# Designing a minibinder for a CysQ family nucleotidase

The target is a 3'(2'),5'-bisphosphate nucleotidase CysQ family protein from Hyphomicrobiales.

Target sequence: MQSDLEELRRVMEDAALAAGRAIMTIRGGGADVHYKPDSSPVTEADEEAERLILAALLTHFPGIPVVAEEAVAAGLVPDISGGLFFLVDPLDGTKEFVAGRSEFTVNIALVENGVPITGIVYAPALSSGFTAVDGRAEGFTVDGGAIVERRPIGCRSRGSALTAVAS

Starting binder sequence: DDFVRDYEIELSKDQRLYVRATKKDGKLYIDVKSNKKITNIAEEFQVKMAALKKVLLSEPELFKKNIPIELSYSN

Folding the sequences together gives this model.
């Protein structure tokens, strides 16, 4: 249903924006760095962003399991045998974040039967991101904590029209 | 103001994407090739998202300028 896809997009956008605000607040206050077994860094920004995203997804989609990077590292692996679940990477690019750079993102995807069918990538330090929902991709710009501009991203395939952009 | 820039993405241990970002005549073209054949919609989605993310992170000012973006991929 279109109303379900609109709710999905709205919830993912709102969750990513909330996570991004938390990440940027923690960046400004100085983040403590910890290391996972694979030597990758993790900070309180990762943990708080994950908490915010999980809370939003559980509130709006309580029947859909969420596979989240930090929860999985802590041994909290939900049952995904039903084939529909969210994948959450609350701060992709923690090395860049720790280094004071801007190249980090909040990533949320919905996977159906092994296929990621929707997603959002938001770069809070760059005030930009994009969504892909039901085959339609859009770029967006953030100002004042809100999406203020959107634009379709065209998909130019061999011999096909740009209908995927409009959908 | 026109340019061509090439990027390489290690998507997994055995899959690499080769991304060419071409800015020409006020439009940004993102052309993606994979070293492995893209055979299903999940791979297509992953490839598109990875390419868009790489260009966003590498060329943030172009993303902010609200110029038209066209993405294509080939096997």
């Amino acid at each position: 249903m279109q109303s379900d896809l609109e709710e999905l997009r709205r919830v993912m956008e709102d969750a990513a924006l909330a996570a991004g605000r938390a990440i940027m607040t923690i960046r400004g206050g100085g983040a403590d760095v910890h290391y996972k077994p694979d030597s990758s860094p993790v900070t309180e920004a990762d943990e708080e962003a994950e908490r915010l995203i999980l809370a939003a997804l559980l509130t709006h989609f309580p029947g859909i399991p969420v596979v989240a990077e930090e929860a999985v590292a802590a041994g909290l692996v939900p049952d995904i045998s039903g084939g529909l679940f969210f994948l959450v990477d609350p701060l992709d690019g923690t090395k860049e974040f720790v280094a004071g750079r801007s190249e980090f993102t909040v990533n949320i995807a919905l996977v159906e039967n092994g296929v990621p069918i929707t997603g959002i990538v938001y770069a809070p330090a760059l005030s930009s991101g994009f969504t892909a929902v039901d085959g339609r991709a859009e770029g967006f710009t953030v100002d004042g904590g809100a999406i203020v501009e959107r634009r379709p991203i065209g998909c130019r395939s061999r011999g096909s029209a740009l209908t995927a952009v409009a959908s | 103001d026109d340019f061509v820039r090439d990027y390489e993405i290690e998507l997994s241990k055995d899959q690499r994407l080769y991304v060419r970002a071409t800015k020409k005549d006020g439009k940004l073209y993102i052309d993606v090739k994979s070293n492995k054949k893209i055979t299903n919609i999940a791979e297509e989605f992953q490839v598109k998202m990875a390419a868009l993310k790489k260009v966003l992170l590498s060329e943030p000012e172009l993303f902010k300028k609200n110029i038209p973006i066209e993405l294509s991929y080939s096997n």

All structures and effects on binding described here are computer predictions, not measurements.

## The binder's first and second helices

Problem: Binder Leu52, in helix 1, rests against target Phe130 and Ile153, while Pro60, in helix 2, touches target Leu126. Where does the L52I, P60N design land relative to the start?

Solution: Above it in predicted binding, so it becomes the working design. Ile52 keeps the same partners, and Asn60 adds a hydrogen bond to target Ser128. Binder Phe63 gains packing, while Ile67 loses a backbone hydrogen bond. The Ser128 bond may help, but neither mutation is tested alone.

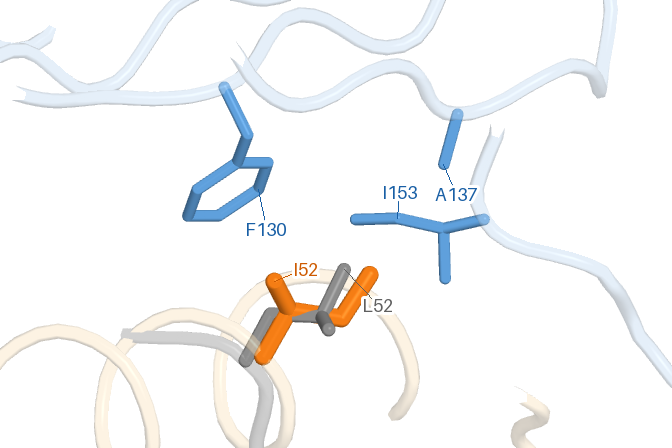
L52I beside target Phe130, Ala137 and Ile153, with the old side chain gray, the new one orange and target residues blue. Throughout, dashed lines are the polar contacts of just the one model drawn; the text follows the consensus of the predictions, so the two can differ.

Problem: Binder Lys64, in helix 2, lies against target Ser128. What does K64N do to the interaction?

Solution: It is predicted to loosen it. Asn64 hydrogen-bonds to Ser128, but binder Phe63 and Ser72 lose contact with target Gly139 and Arg156, respectively. The added bond apparently does not repay the lost packing.

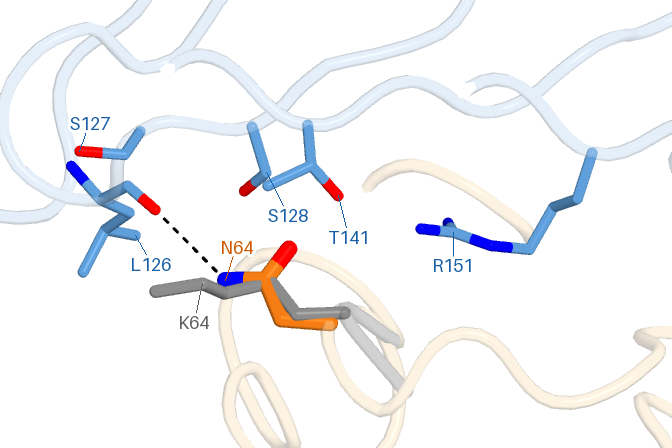
K64N near target Leu126, Ser128 and Arg151.

Problem: Binder Ala42, in helix 1, touches target Val115. Will A42M let the binder engage the target more strongly?

Solution: No, far less strongly in the model. Met42 meets target Pro116 instead, and the binder shifts, losing contacts along helix 1. The longer side chain probably lacks room.

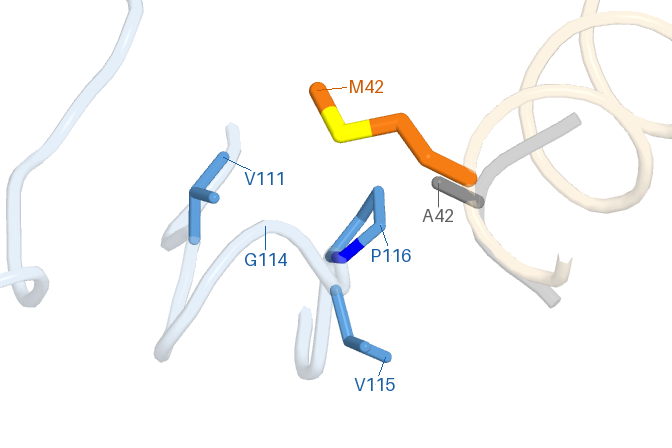
A42M beside target Val115 and Pro116.

Problem: Binder Asn60 touches target Leu126 and hydrogen-bonds to Ser128. Does N60Y make this a better binder?

Solution: No, it is predicted to be much worse, and no reliable bound arrangement emerges. The ring may be too bulky to preserve asparagine's short-range hydrogen bond.

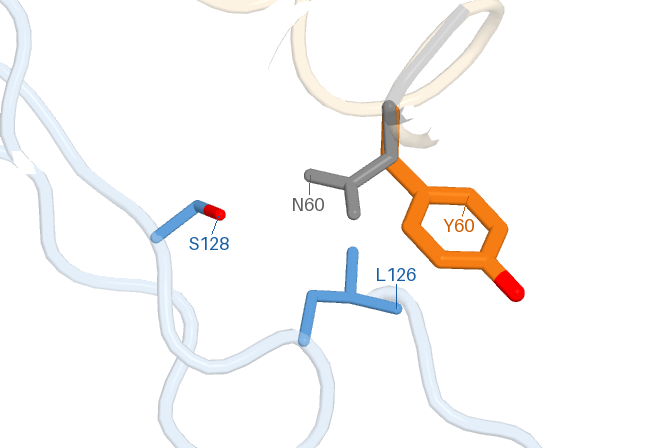
N60Y beside target Leu126 and Ser128.

## Strand 4, the preceding loop and the helices

Problem: The backbone of binder Leu71, in strand 4, pairs with those of target Gly154 and Arg156. Is L71I a gain-of-affinity mutation?

Solution: No, predicted affinity is about the same, and the working design keeps leucine. Ile71 retains the Gly154 hydrogen bond and loses the Arg156 bond at no evident cost.

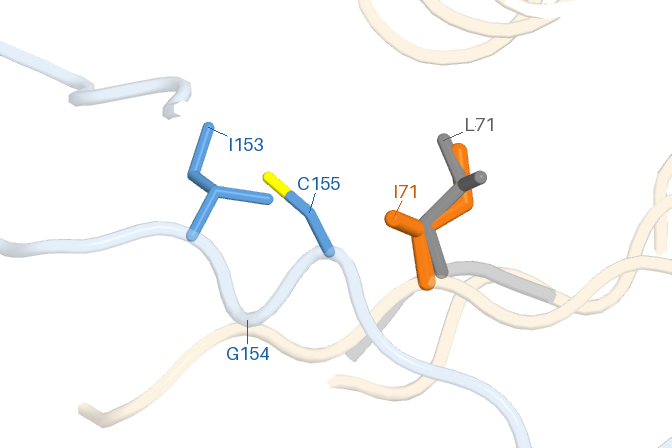
L71I alongside target Ile153, Gly154 and Cys155.

Problem: Binder Lys53, in helix 1, forms a salt bridge with target Asp92 and lies against Val121 and Phe130. Binder Asn66, in the loop, grazes target Glu149 and Arg151. Is binding diminished in the K53L, N66K design?

Solution: Yes, predicted binding falls sharply, and the binder cannot be placed with confidence. Losing the salt bridge is a plausible cause, though N66K may contribute.

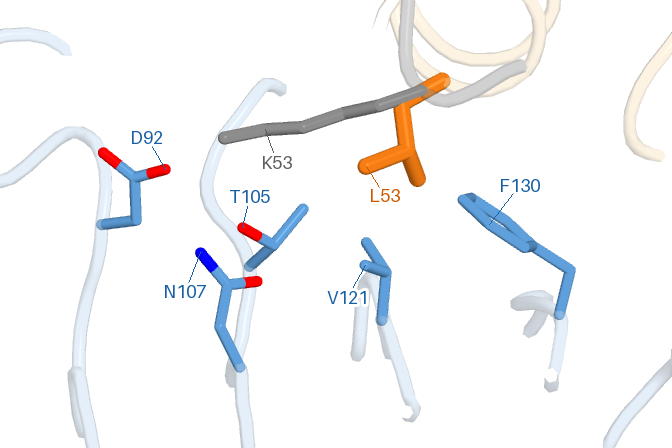
K53L laid onto the earlier design's pose, near target Asp92, Val121 and Phe130.

Problem: Binder Lys65, in the loop, only brushes target Arg151. Where does K65D land relative to the working design?

Solution: Far below it in predicted binding, with no dependable model of the complex. Aspartate might seem a natural partner for arginine, and the faint original contact does not explain the loss.

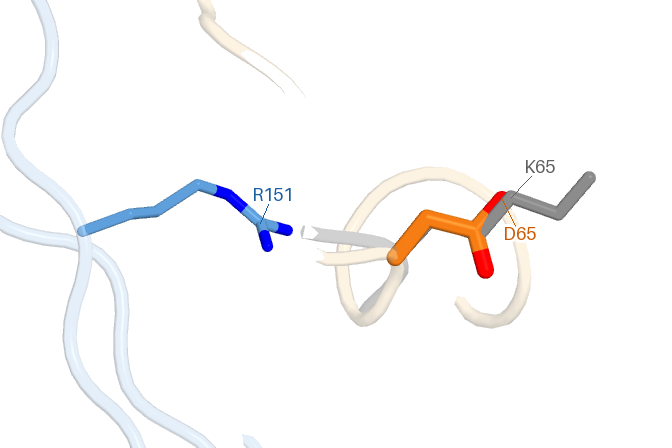
K65D near target Arg151.

Problem: Binder Asn60 links helix 2 to target Leu126 and Ser128. What does N60W do to the interaction?

Solution: It greatly loosens the predicted interaction, leaving the binder's position uncertain. Together with the tyrosine result, this suggests that large aromatic rings do not fit here.

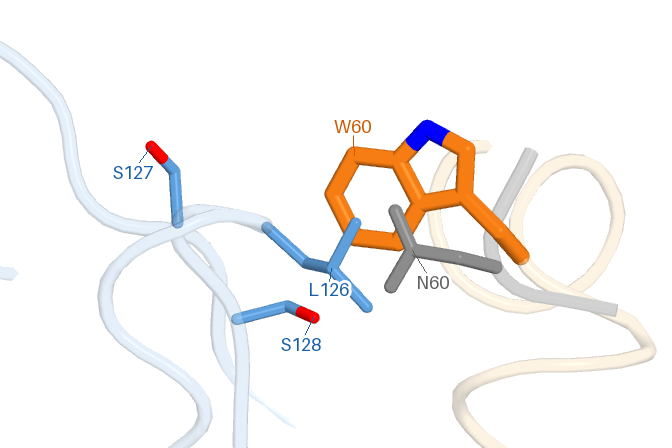
N60W beside target Leu126, Ser127 and Ser128.

## Along helix 1

Problem: Binder Lys48 hydrogen-bonds to the backbone of target Gly135. Will K48F let the binder engage the target more strongly?

Solution: Yes, stronger binding is predicted, and K48F joins the working design. Phe48 settles against target Ala137 and Ile153, although binder Met49 and Phe63 give up some packing. Covering this nonpolar patch is probably worth more than lysine's hydrogen bond, for which water can compete.

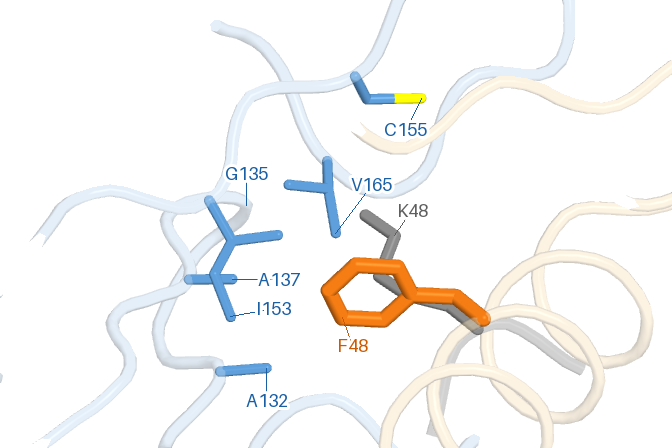
K48F among target Gly135, Ala137 and Ile153.

Problem: Binder Glu44 rests against target Thr163 and Ala164 and hydrogen-bonds to their backbone. Does E44L make this a better binder?

Solution: No, a far worse one by prediction. Leu44 makes no lasting target contact. Its side chain cannot accept hydrogen bonds, so the mutation likely releases an anchor on this target loop.

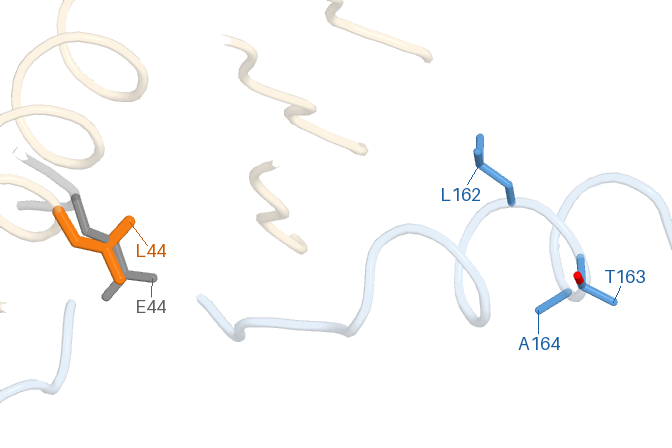
E44L beside target Leu162, Thr163 and Ala164.

Problem: Binder Ile41 has no consistent target contact in the working design. Is I41L a gain-of-affinity mutation?

Solution: No, computed affinity is essentially unchanged, and isoleucine stays. Leu41 merely skims target Val115, suggesting that neither side chain contributes much.

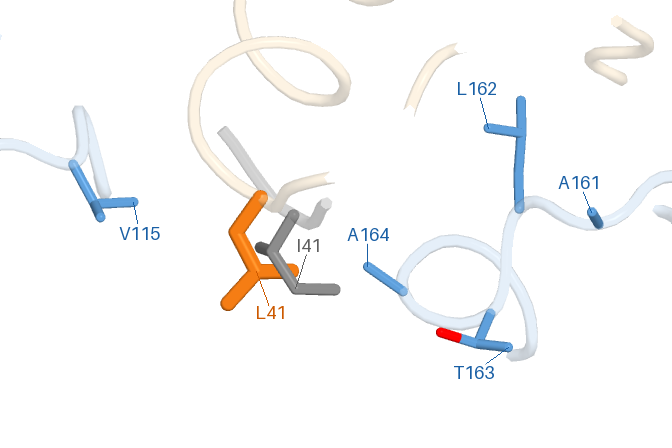
I41L near target Val115, Leu162 and Ala164.

Problem: Binder Ala42 touches target Val115, while binder Lys53 pairs with target Asp92 and contacts Val121 and Phe130. Is binding diminished in the A42P, K53E design?

Solution: Yes, modelled binding is severely diminished, with no trustworthy placement. Proline may disturb the helix, and glutamate may repel Asp92, but their effects cannot be separated.

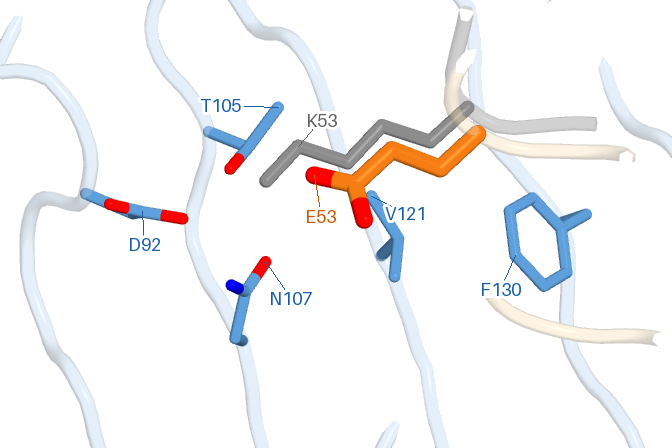
K53E near target Asp92, Val121 and Phe130.

Problem: Binder Leu56 lies across target Ser128, Gly129 and Phe130. Where does L56F land relative to the working design?

Solution: Far below it in predicted binding, and the bound geometry is uncertain. Phenylalanine is also hydrophobic, so the likely trouble is fitting its larger, rigid ring against the target strand.

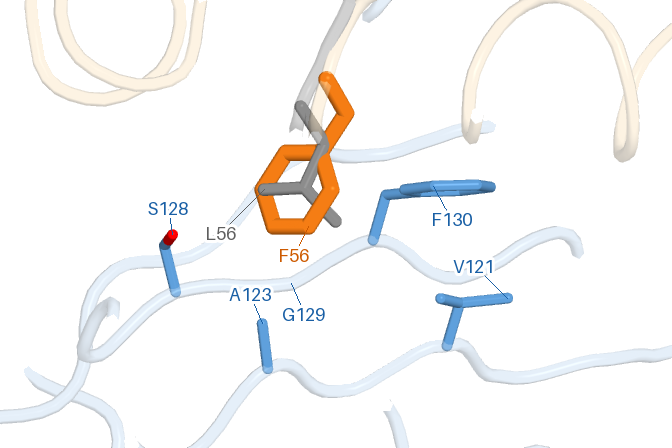
L56F beside target Ser128, Gly129 and Phe130.

Problem: The working design still has Leu56 against target Ser128, Gly129 and Phe130. What does L56T do to the interaction?

Solution: It is expected to loosen it greatly. Thr56 hardly reaches Ser128 and Phe130, and binder Lys64 loses its hold on target Ser128 and Arg151. Threonine seems too short and polar, so the site probably selects for both size and hydrophobicity.

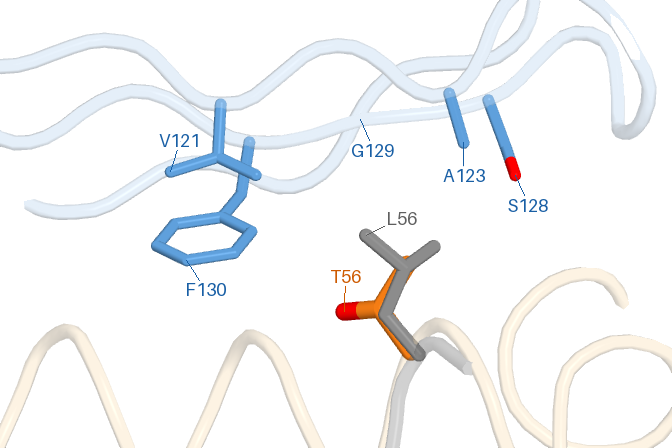
L56T beside target Ser128, Gly129 and Phe130.

## The stretch from helix 2 to strand 4

Problem: Binder Ile69, in strand 4, contacts target Arg151 and Ile153 and pairs its backbone with Gly154. Will I69L let the binder engage the target more strongly?

Solution: No, much weaker binding is predicted. Leu69 keeps Ile153 and Gly154 but loses Arg151, and binder Asn66 parts from target Glu149. Isoleucine's branch near the backbone probably suits both the strand and the local packing.

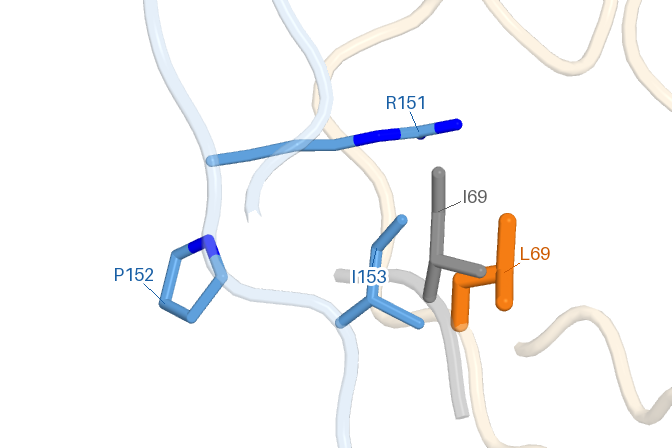
I69L alongside target Arg151, Pro152 and Ile153.

Problem: Binder Leu71 still makes backbone hydrogen bonds to target Gly154 and Arg156. With Phe48 now present, does L71I make this a better binder?

Solution: Yes, the prediction improves, and L71I enters the working design. Ile71 keeps those bonds and adds contact with target Cys155. Binder Ile69 gains a backbone bond to target Pro152, and binder Phe48 reaches target Phe130. Isoleucine may improve strand pairing, but its earlier neutral result suggests that the benefit depends on Phe48.

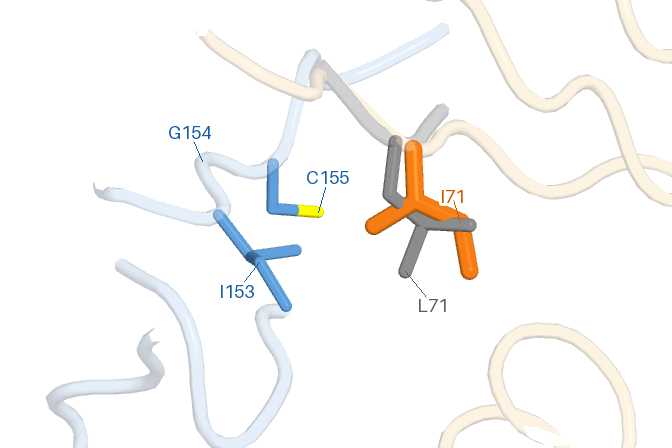
L71I alongside target Ile153, Gly154 and Cys155.

Problem: Binder Lys64, in helix 2, leans on target Ser128. Is K64D a gain-of-affinity mutation?

Solution: No, predicted affinity drops steeply, and no convincing complex emerges. Asparagine and aspartate both lack lysine's reach and positive charge, either of which may matter.

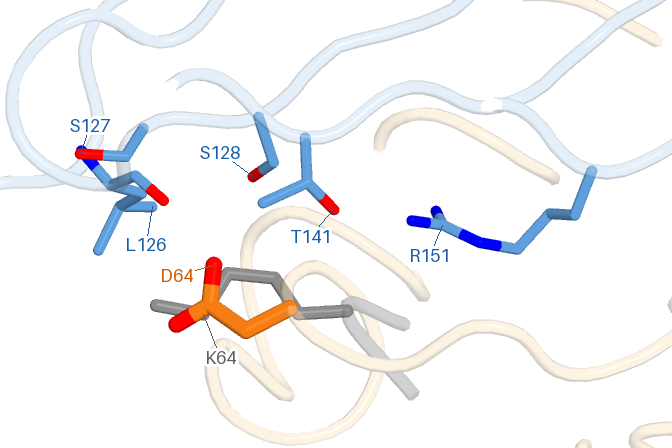
K64D laid onto the earlier design's pose, near target Ser128 and Arg151.

Problem: Binder Lys65, in the loop, now makes a backbone hydrogen bond to target Arg151. Is binding diminished by K65D in this setting?

Solution: Yes, predicted binding is diminished, though less severely than before. Asp65 has no persistent target contact. It may alter the loop's shape, which could account for a loss in both settings.

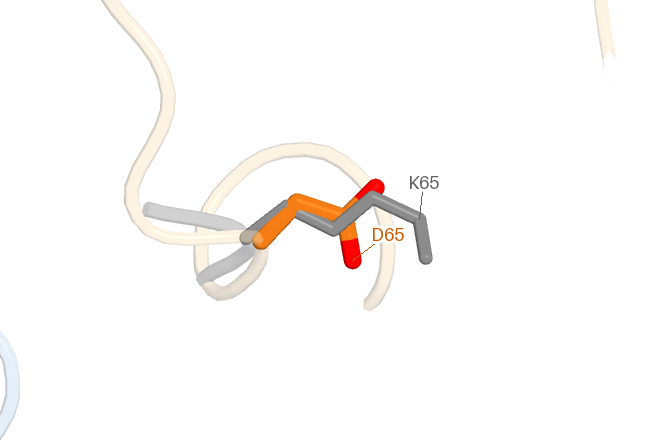
K65D, with no target residue close enough to be drawn.

## The whole interface

The best design carries K48F, L52I, P60N and L71I, and is predicted to bind far better than the start, with a confidently modelled interface.

Final binder sequence: DDFVRDYEIELSKDQRLYVRATKKDGKLYIDVKSNKKITNIAEEFQVFMAAIKKVLLSENELFKKNIPIEISYSN

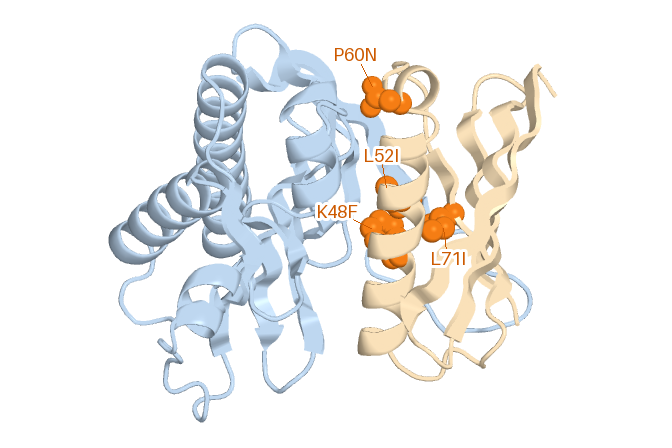
The final complex, with the target pale blue, the binder pale orange and side chains that differ from the start as orange spheres.

The predictions favor a hydrophobic helix face laid across the target's strands, with binder Phe48, Met49, Ile52 and Leu56 around target Phe130, and binder Phe45 on target Pro116 and Thr118. Beside it, they favor a binder strand that pairs with the backbone of target Pro152, Gly154 and Arg156, carrying isoleucine at 69 and, once Phe48 is present, at 71.

Polar binder residues appear to secure this arrangement: Glu44 where it reaches the target's Thr163 loop, Asn60 at target Ser128, and lysines at 64 and 65. Binder Lys53 and its salt bridge to target Asp92 also look worth keeping, although that position is only changed alongside others.

On the binder, the predictions argue against bulk at 42, large rings at 60, phenylalanine or threonine at 56, leucine at 44 or 69, asparagine at 64, and aspartate at 64 or 65.